The target is dCTP deaminase, with the sequence: MSTISDWQIAQLAQHQDLILPYNPEQVNPASYDVTLGPKILIEEQEGWREVDISIPGFHMGPGCFVLAHTVEVVKIPPYLECTFQLKSSRGREGYEHALAGYIDPGFEGQVTLELTNLNKYHWLPLQAGIRIGQLRFMKMDQPPARPYNLTGRYNRDLGGSAQQGLTEP

The starting minibinder is: SSRRELAAKLRRLGRKFERKVRKLRRKYGGFLNESLWAILFKLDGPAAAEVRRAYRKHRRKVRRALREYLAQ

Every structure and every verdict on binding here is a computed prediction, not a measurement.

We begin by changing the binder's Arg15 to Asn and Phe41 to Leu. Arg15, in helix 1, rests on target Ala100; Phe41, in helix 2, lies against target Leu41, Trp48 and Leu67. Our model estimates that binding hardly changes, so the starting design remains the running best. Asn15 only grazes Ala100, and the new leucine keeps just target Leu41. The binder shifts, and a new salt bridge from its Arg25 to target Asp104 may compensate.

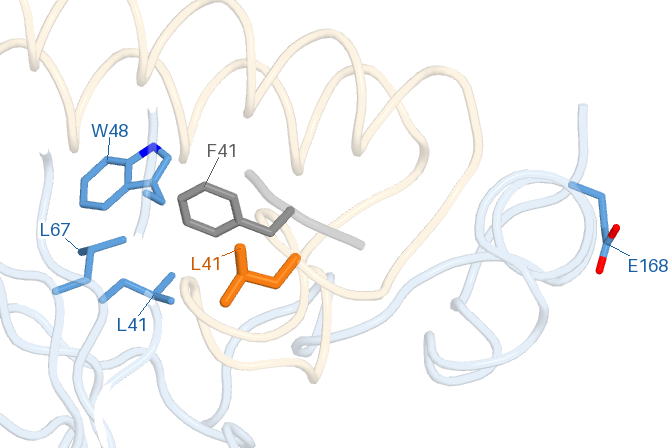
Phe41 to Leu near target Leu41, Trp48 and Leu67, with the old side chain gray, the new one orange and target residues blue. The close-ups each come from a single predicted structure, whose polar contacts are dashed; the discussion ignores those that don't recur across predictions.

Next come Arg3 to Tyr and Arg11 to Ala, in helix 1. Arg3 touches target Leu118 and hydrogen-bonds to Asn119 and the Arg92 backbone; Arg11 forms a salt bridge with target Glu96. With these installed, we predict an inferior binder. Tyr3 keeps Leu118 but trades its hydrogen bonds for one to the Gly91 backbone, and Ala11 has no lasting contact. Either loss could be responsible.

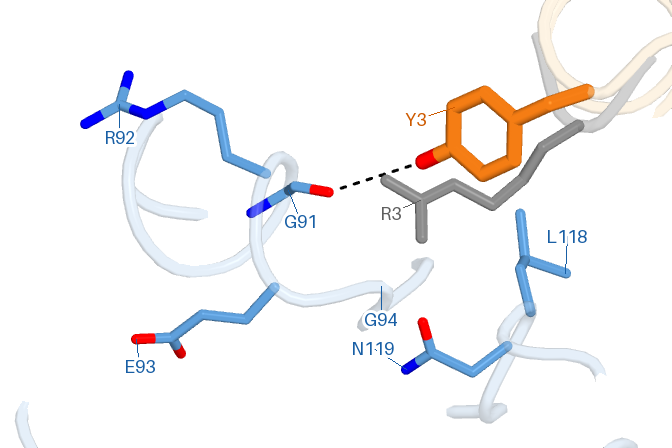
Arg3 to Tyr near target Gly91, Arg92, Leu118 and Asn119.

Now we take Ala7 to Asp and Asp44 to Glu. Ala7 sits against target Glu96, while Asp44, in a loop, has no steady partner. Under these mutations, predicted binding is worse. Glu44 merely brushes target Gln164, but Asp7 puts negative charge beside Glu96, a likely repulsion. The binder's Arg3 also gives up its hydrogen bonds and pairs with Glu96.

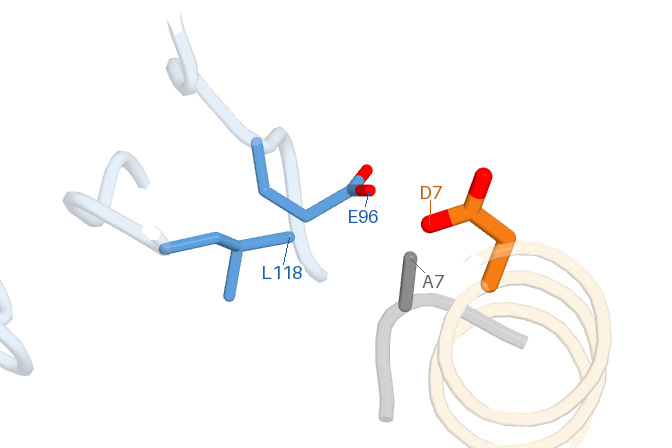
Ala7 to Asp near target Glu96 and Leu118.

Staying in helix 1, we try Leu10 to His and Arg15 to Met. Leu10 lightly touches target Glu96, Ala98, Thr116 and Leu118, and Arg15 meets Ala100. Here, predicted binding goes down. Met15 still covers Ala100 and His10 remains marginal, but the binder's Arg11 loses its salt bridge to Glu96, which may explain the drop.

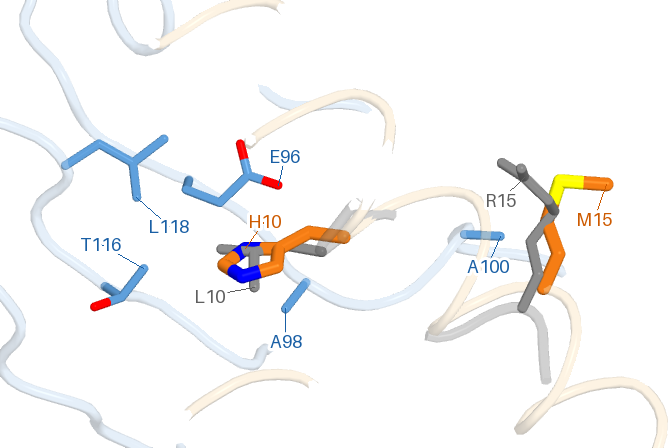
Leu10 to His and Arg15 to Met near target Glu96, Ala100 and Leu118.

The next step pairs Gly14 to Phe with Glu34 to Phe. Gly14, in helix 1, skims target Ala98, Leu99 and Ala100; Glu34, in the following loop, hydrogen-bonds through its backbone to target Tyr148. The model suggests this binder may well bind less avidly. Phe14 reaches target His97, Ala98 and Glu114, but Phe34 loses the hydrogen bond, and several helix 3 contacts disappear. Perhaps the added bulk unseats the binder.

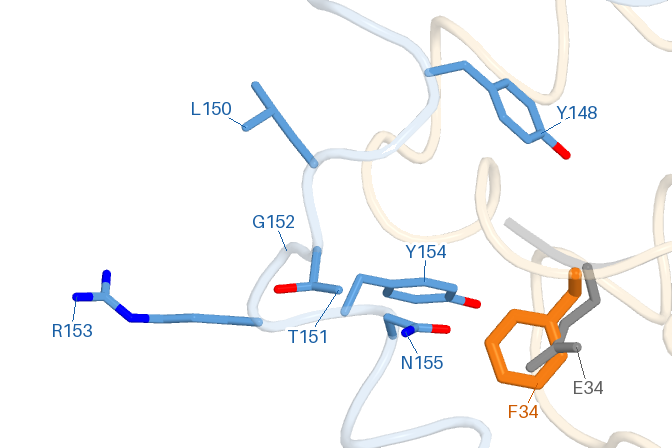
Glu34 to Phe near target Tyr148 and Tyr154.

Consider Glu18 to Met with Glu34 to Gln. Glu18, in helix 1, lies on target Leu99 and Ala100 and hydrogen-bonds to the Ala100 and Gly101 backbone; Glu34 has its Tyr148 bond. Our model estimates that the pair boosts binding, making this the running best. Met18 touches only Ala100, Gln34 preserves the backbone bond, and the binder's Leu10 and Arg22 gain contact with target Glu96 and Asp104, respectively. Shedding negative charge near these acidic residues may help, though we cannot credit either mutation alone.

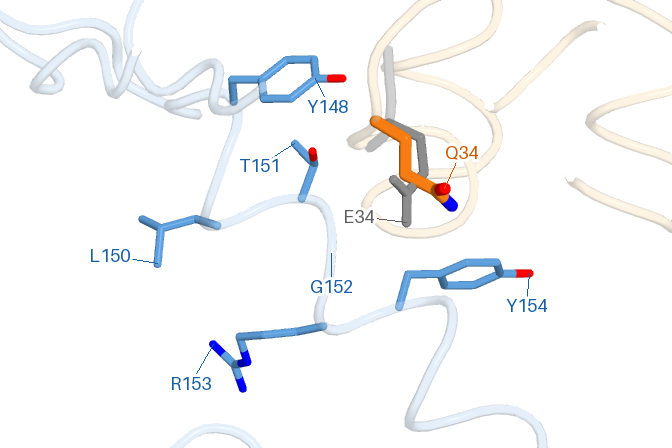
Glu34 to Gln near target Tyr148 and Tyr154.

On that design, we change Arg11 to Phe and Ser35 to Phe. Arg11 pairs with target Glu96, and Ser35, just before helix 2, grazes target Phe107, Gln110 and Thr112. With both installed, we expect a far inferior binder. The salt bridge goes, Phe35 meets target Tyr154 and Leu158, and the binder moves, breaking its Leu36 backbone bond to Thr112. The ring at 35 may not fit the original pose.

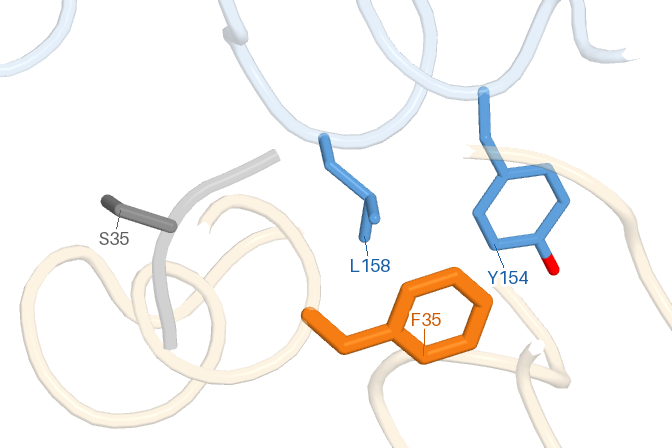
Ser35 to Phe near target Tyr154 and Leu158, with the old binder laid onto the new pose.

Next are Arg22 to His and Ser35 to Tyr. Arg22, in helix 1, lies against target Tyr102 and Asp104, while Ser35 makes only its light contacts. Under this pair, modelled binding is much worse. His22 scarcely reaches the target, and Tyr35 presses on target His69 and Gln110. Both aromatics at 35 accompany large losses, suggesting limited room, although each comes with the loss of an arginine.

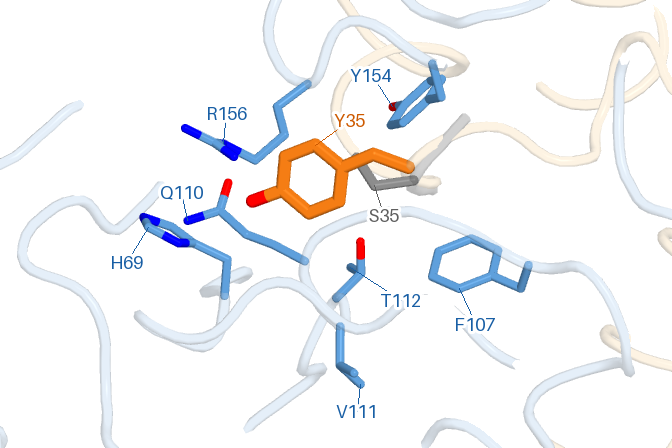
Ser35 to Tyr near target His69, Phe107, Gln110 and Thr112.

We turn to Gly14 to Asn and Gly30 to Gln. Gly14 skims the target around Ala98, and Gly30, in a loop, shares a backbone hydrogen bond with target Thr151. Predicted binding falls sharply. Asn14 contacts Ala98, whose backbone loses a hydrogen bond from the binder's His58, and Gln30 touches Thr151 without the old bond. Glycine's small size or flexibility may matter at either site.

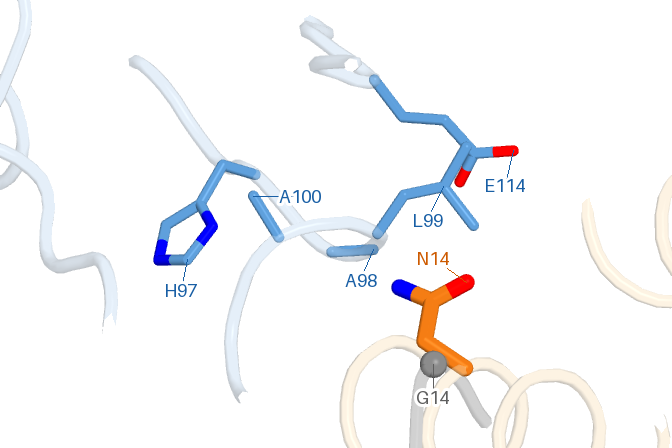
Gly14 to Asn near target Ala98, Leu99 and Ala100.

Now come Phe31 to Glu and Trp37 to Phe. Phe31, in the loop, touches target Asn155. Trp37, in helix 2, spans target Lys39, Ile40, Leu41, Leu67, Ala68 and His69, with a backbone bond to Thr112. By our prediction, this variant may well bind just as before, and the running best stands. Glu31 loses contact, while Phe37 touches target Leu41, Thr112 and Leu158. The backbone bond survives, so tryptophan's breadth seems dispensable.

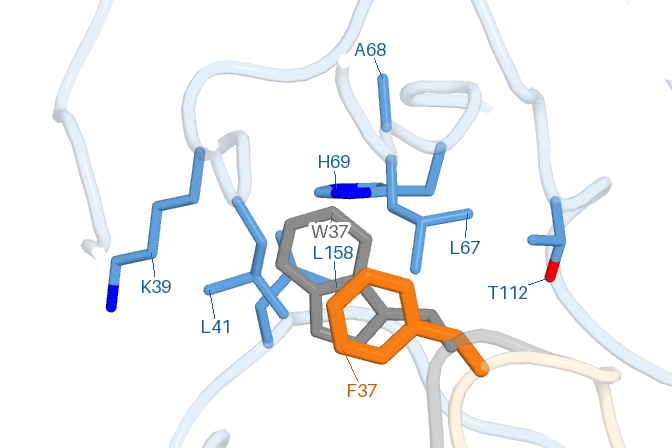
Trp37 to Phe near target Leu41, Leu67, Thr112 and Leu158.

We then try Trp37 to Tyr with Leu70 to Asn. Trp37 covers that same broad patch, and Leu70, in helix 3, rests on target Pro62 and Lys120. Our model estimates diminished binding. Tyr37 retains only target Leu41 and the Thr112 bond, while Asn70 just brushes target Gly63. Since phenylalanine is tolerated at 37, the cost may lie in tyrosine's hydroxyl or the lost leucine.

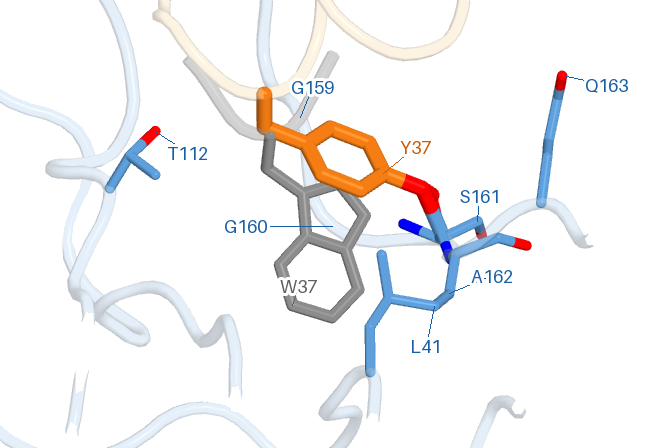
Trp37 to Tyr near target Leu41 and Thr112.

At the binder's two ends, we change Arg3 to His and Gln72 to Tyr. Arg3 engages target Arg92, Leu118 and Asn119; Gln72 grazes target Lys120. With these in place, the prediction is a poorer binder. Tyr72 adds a backbone bond to Lys120, but His3 barely reaches Leu118 and makes no hydrogen bonds. As with tyrosine there, arginine's reach and hydrogen-bond donors are probably missed.

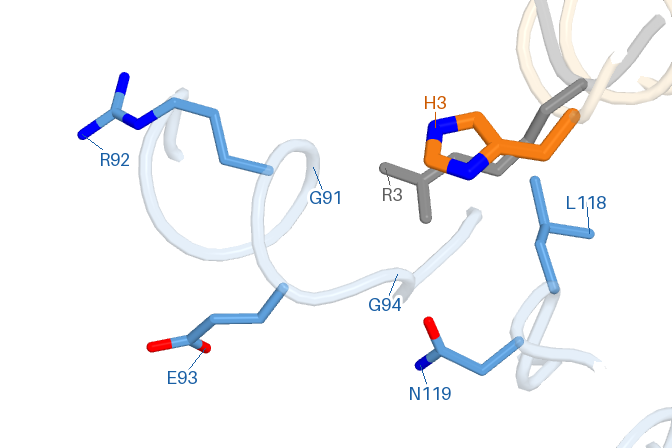
Arg3 to His near target Arg92, Leu118 and Asn119.

In helix 2, we take Trp37 to Met and Phe41 to Val. Both aromatics lie on target Leu41 and Leu67, with Phe41 also reaching Trp48. Under these mutations, predicted binding is essentially unaffected, so we keep the running best. Met37 covers much of tryptophan's patch and retains the Thr112 bond, while Val41 touches only Trp48. Smaller hydrophobic side chains apparently suffice.

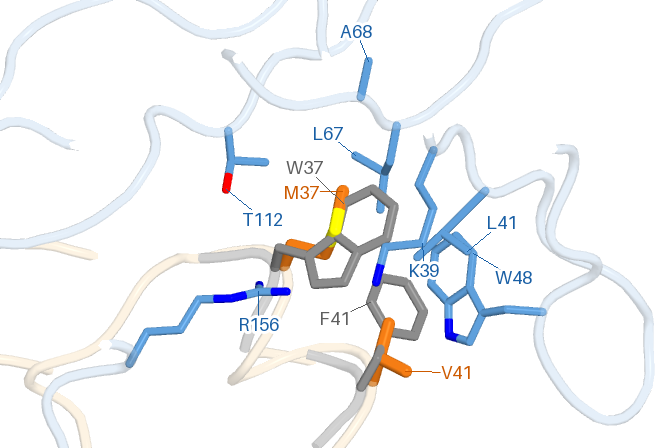
Trp37 to Met and Phe41 to Val near target Leu41, Trp48 and Leu67.

This step combines Gly14 to Ala and Tyr55 to Phe. Gly14 lies close to target Ala98; Tyr55, in helix 3, contacts target Trp48 and Leu67 and hydrogen-bonds to Glu114. We note a drop in predicted binding. Ala14 settles against Ala98 and Leu99, and Phe55 keeps the hydrophobic contacts but lacks the hydroxyl for Glu114. The binder's Arg59 now pairs with Glu114, seemingly too little to offset the lost bond or crowding at 14.

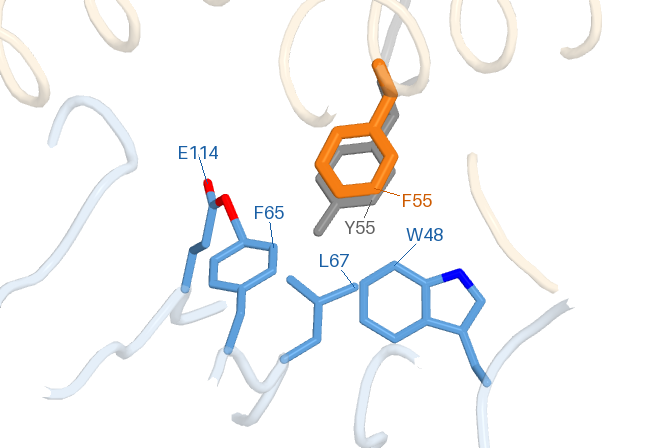
Tyr55 to Phe near target Trp48, Leu67 and Glu114.

Next we change Leu6 to Val and Arg52 to Lys. Leu6, in helix 1, touches target Leu118, and Arg52, in helix 3, has no lasting contact. The model says this binder may well bind more avidly, and it becomes the running best. Val6 still meets Leu118, and Lys52 remains free. The binder's Ala7, Leu66 and Tyr69 gain contact with target Glu96, Phe65 and Leu118, respectively, while Leu10 leaves Glu96. The helices may seat more snugly, but the mutated residues' own contacts offer no explanation.

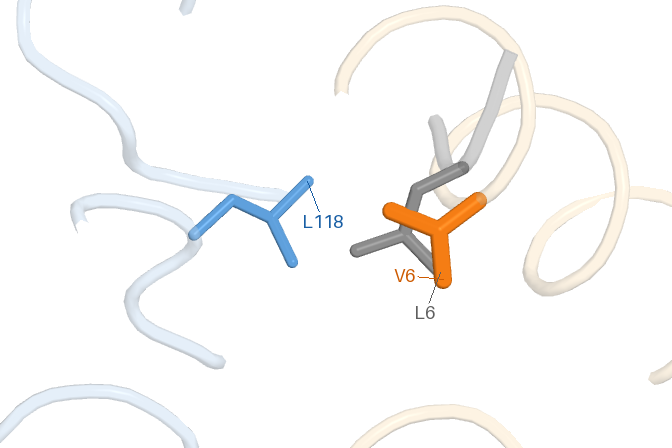
Leu6 to Val beside target Leu118.

From there we try Leu36 to Ser and Leu40 to Met, in helix 2. Leu36 lies on target Leu99 and Thr112, with a backbone bond to the latter; Leu40 grazes target Leu67. Our model estimates greatly diminished binding. Ser36 keeps the bond but loses the packing, and Met40 only brushes target Trp48. The binder shifts, and its Trp37 loses its own Thr112 bond, suggesting that Leu36 helps anchor this helix.

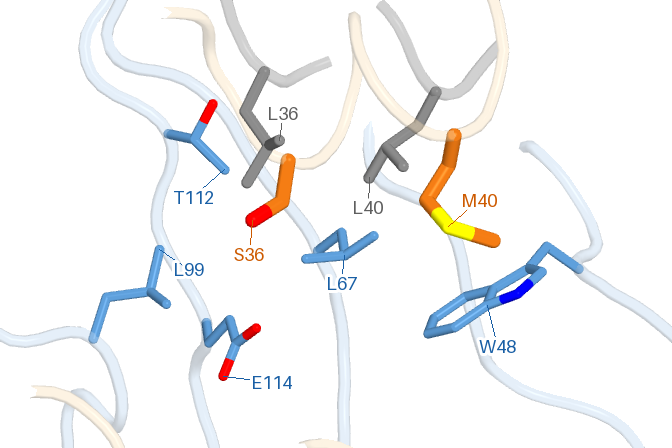
Leu36 to Ser and Leu40 to Met near target Trp48, Leu67, Leu99 and Thr112.

The best design overall carries Leu6 to Val, Glu18 to Met, Glu34 to Gln and Arg52 to Lys. It has a confidently modelled interface and is predicted to bind better than the start: SSRREVAAKLRRLGRKFMRKVRKLRRKYGGFLNQSLWAILFKLDGPAAAEVKRAYRKHRRKVRRALREYLAQ

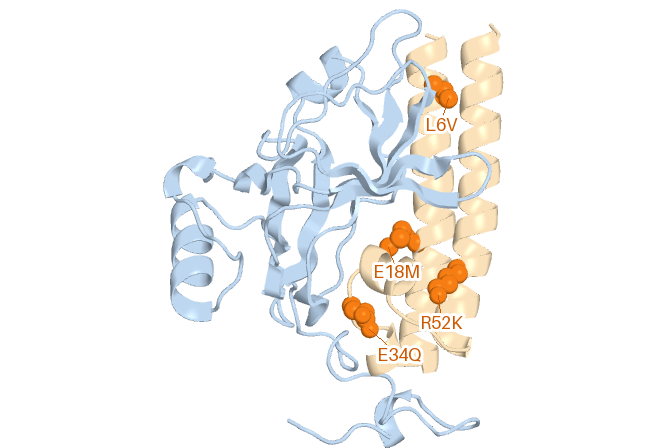
The final complex, target pale blue and binder pale orange, with side chains that differ from the start as orange spheres.

So what does this target want? Our mutations come in pairs, so each preference is an inference. In the binder's helix 1, the predictions favor arginine at 3 for hydrogen bonds to target Arg92 and Asn119, at 11 for Glu96, and at 22 for Tyr102 and Asp104. They also favor valine at 6 with lysine at 52, and uncharged methionine at 18 with glutamine at 34.

In helix 2, they favor leucine at 36 and intact backbone bonds to target Thr112. Binder positions 37 and 41 accept several hydrophobic side chains against the patch of target Leu41, Trp48 and Leu67. In helix 3, they favor tyrosine at 55 for target Glu114 and leucine at 70 for Pro62 and Lys120. They argue against negative charge at binder position 7, aromatic rings at 35, and replacing the glycines at 14 and 30.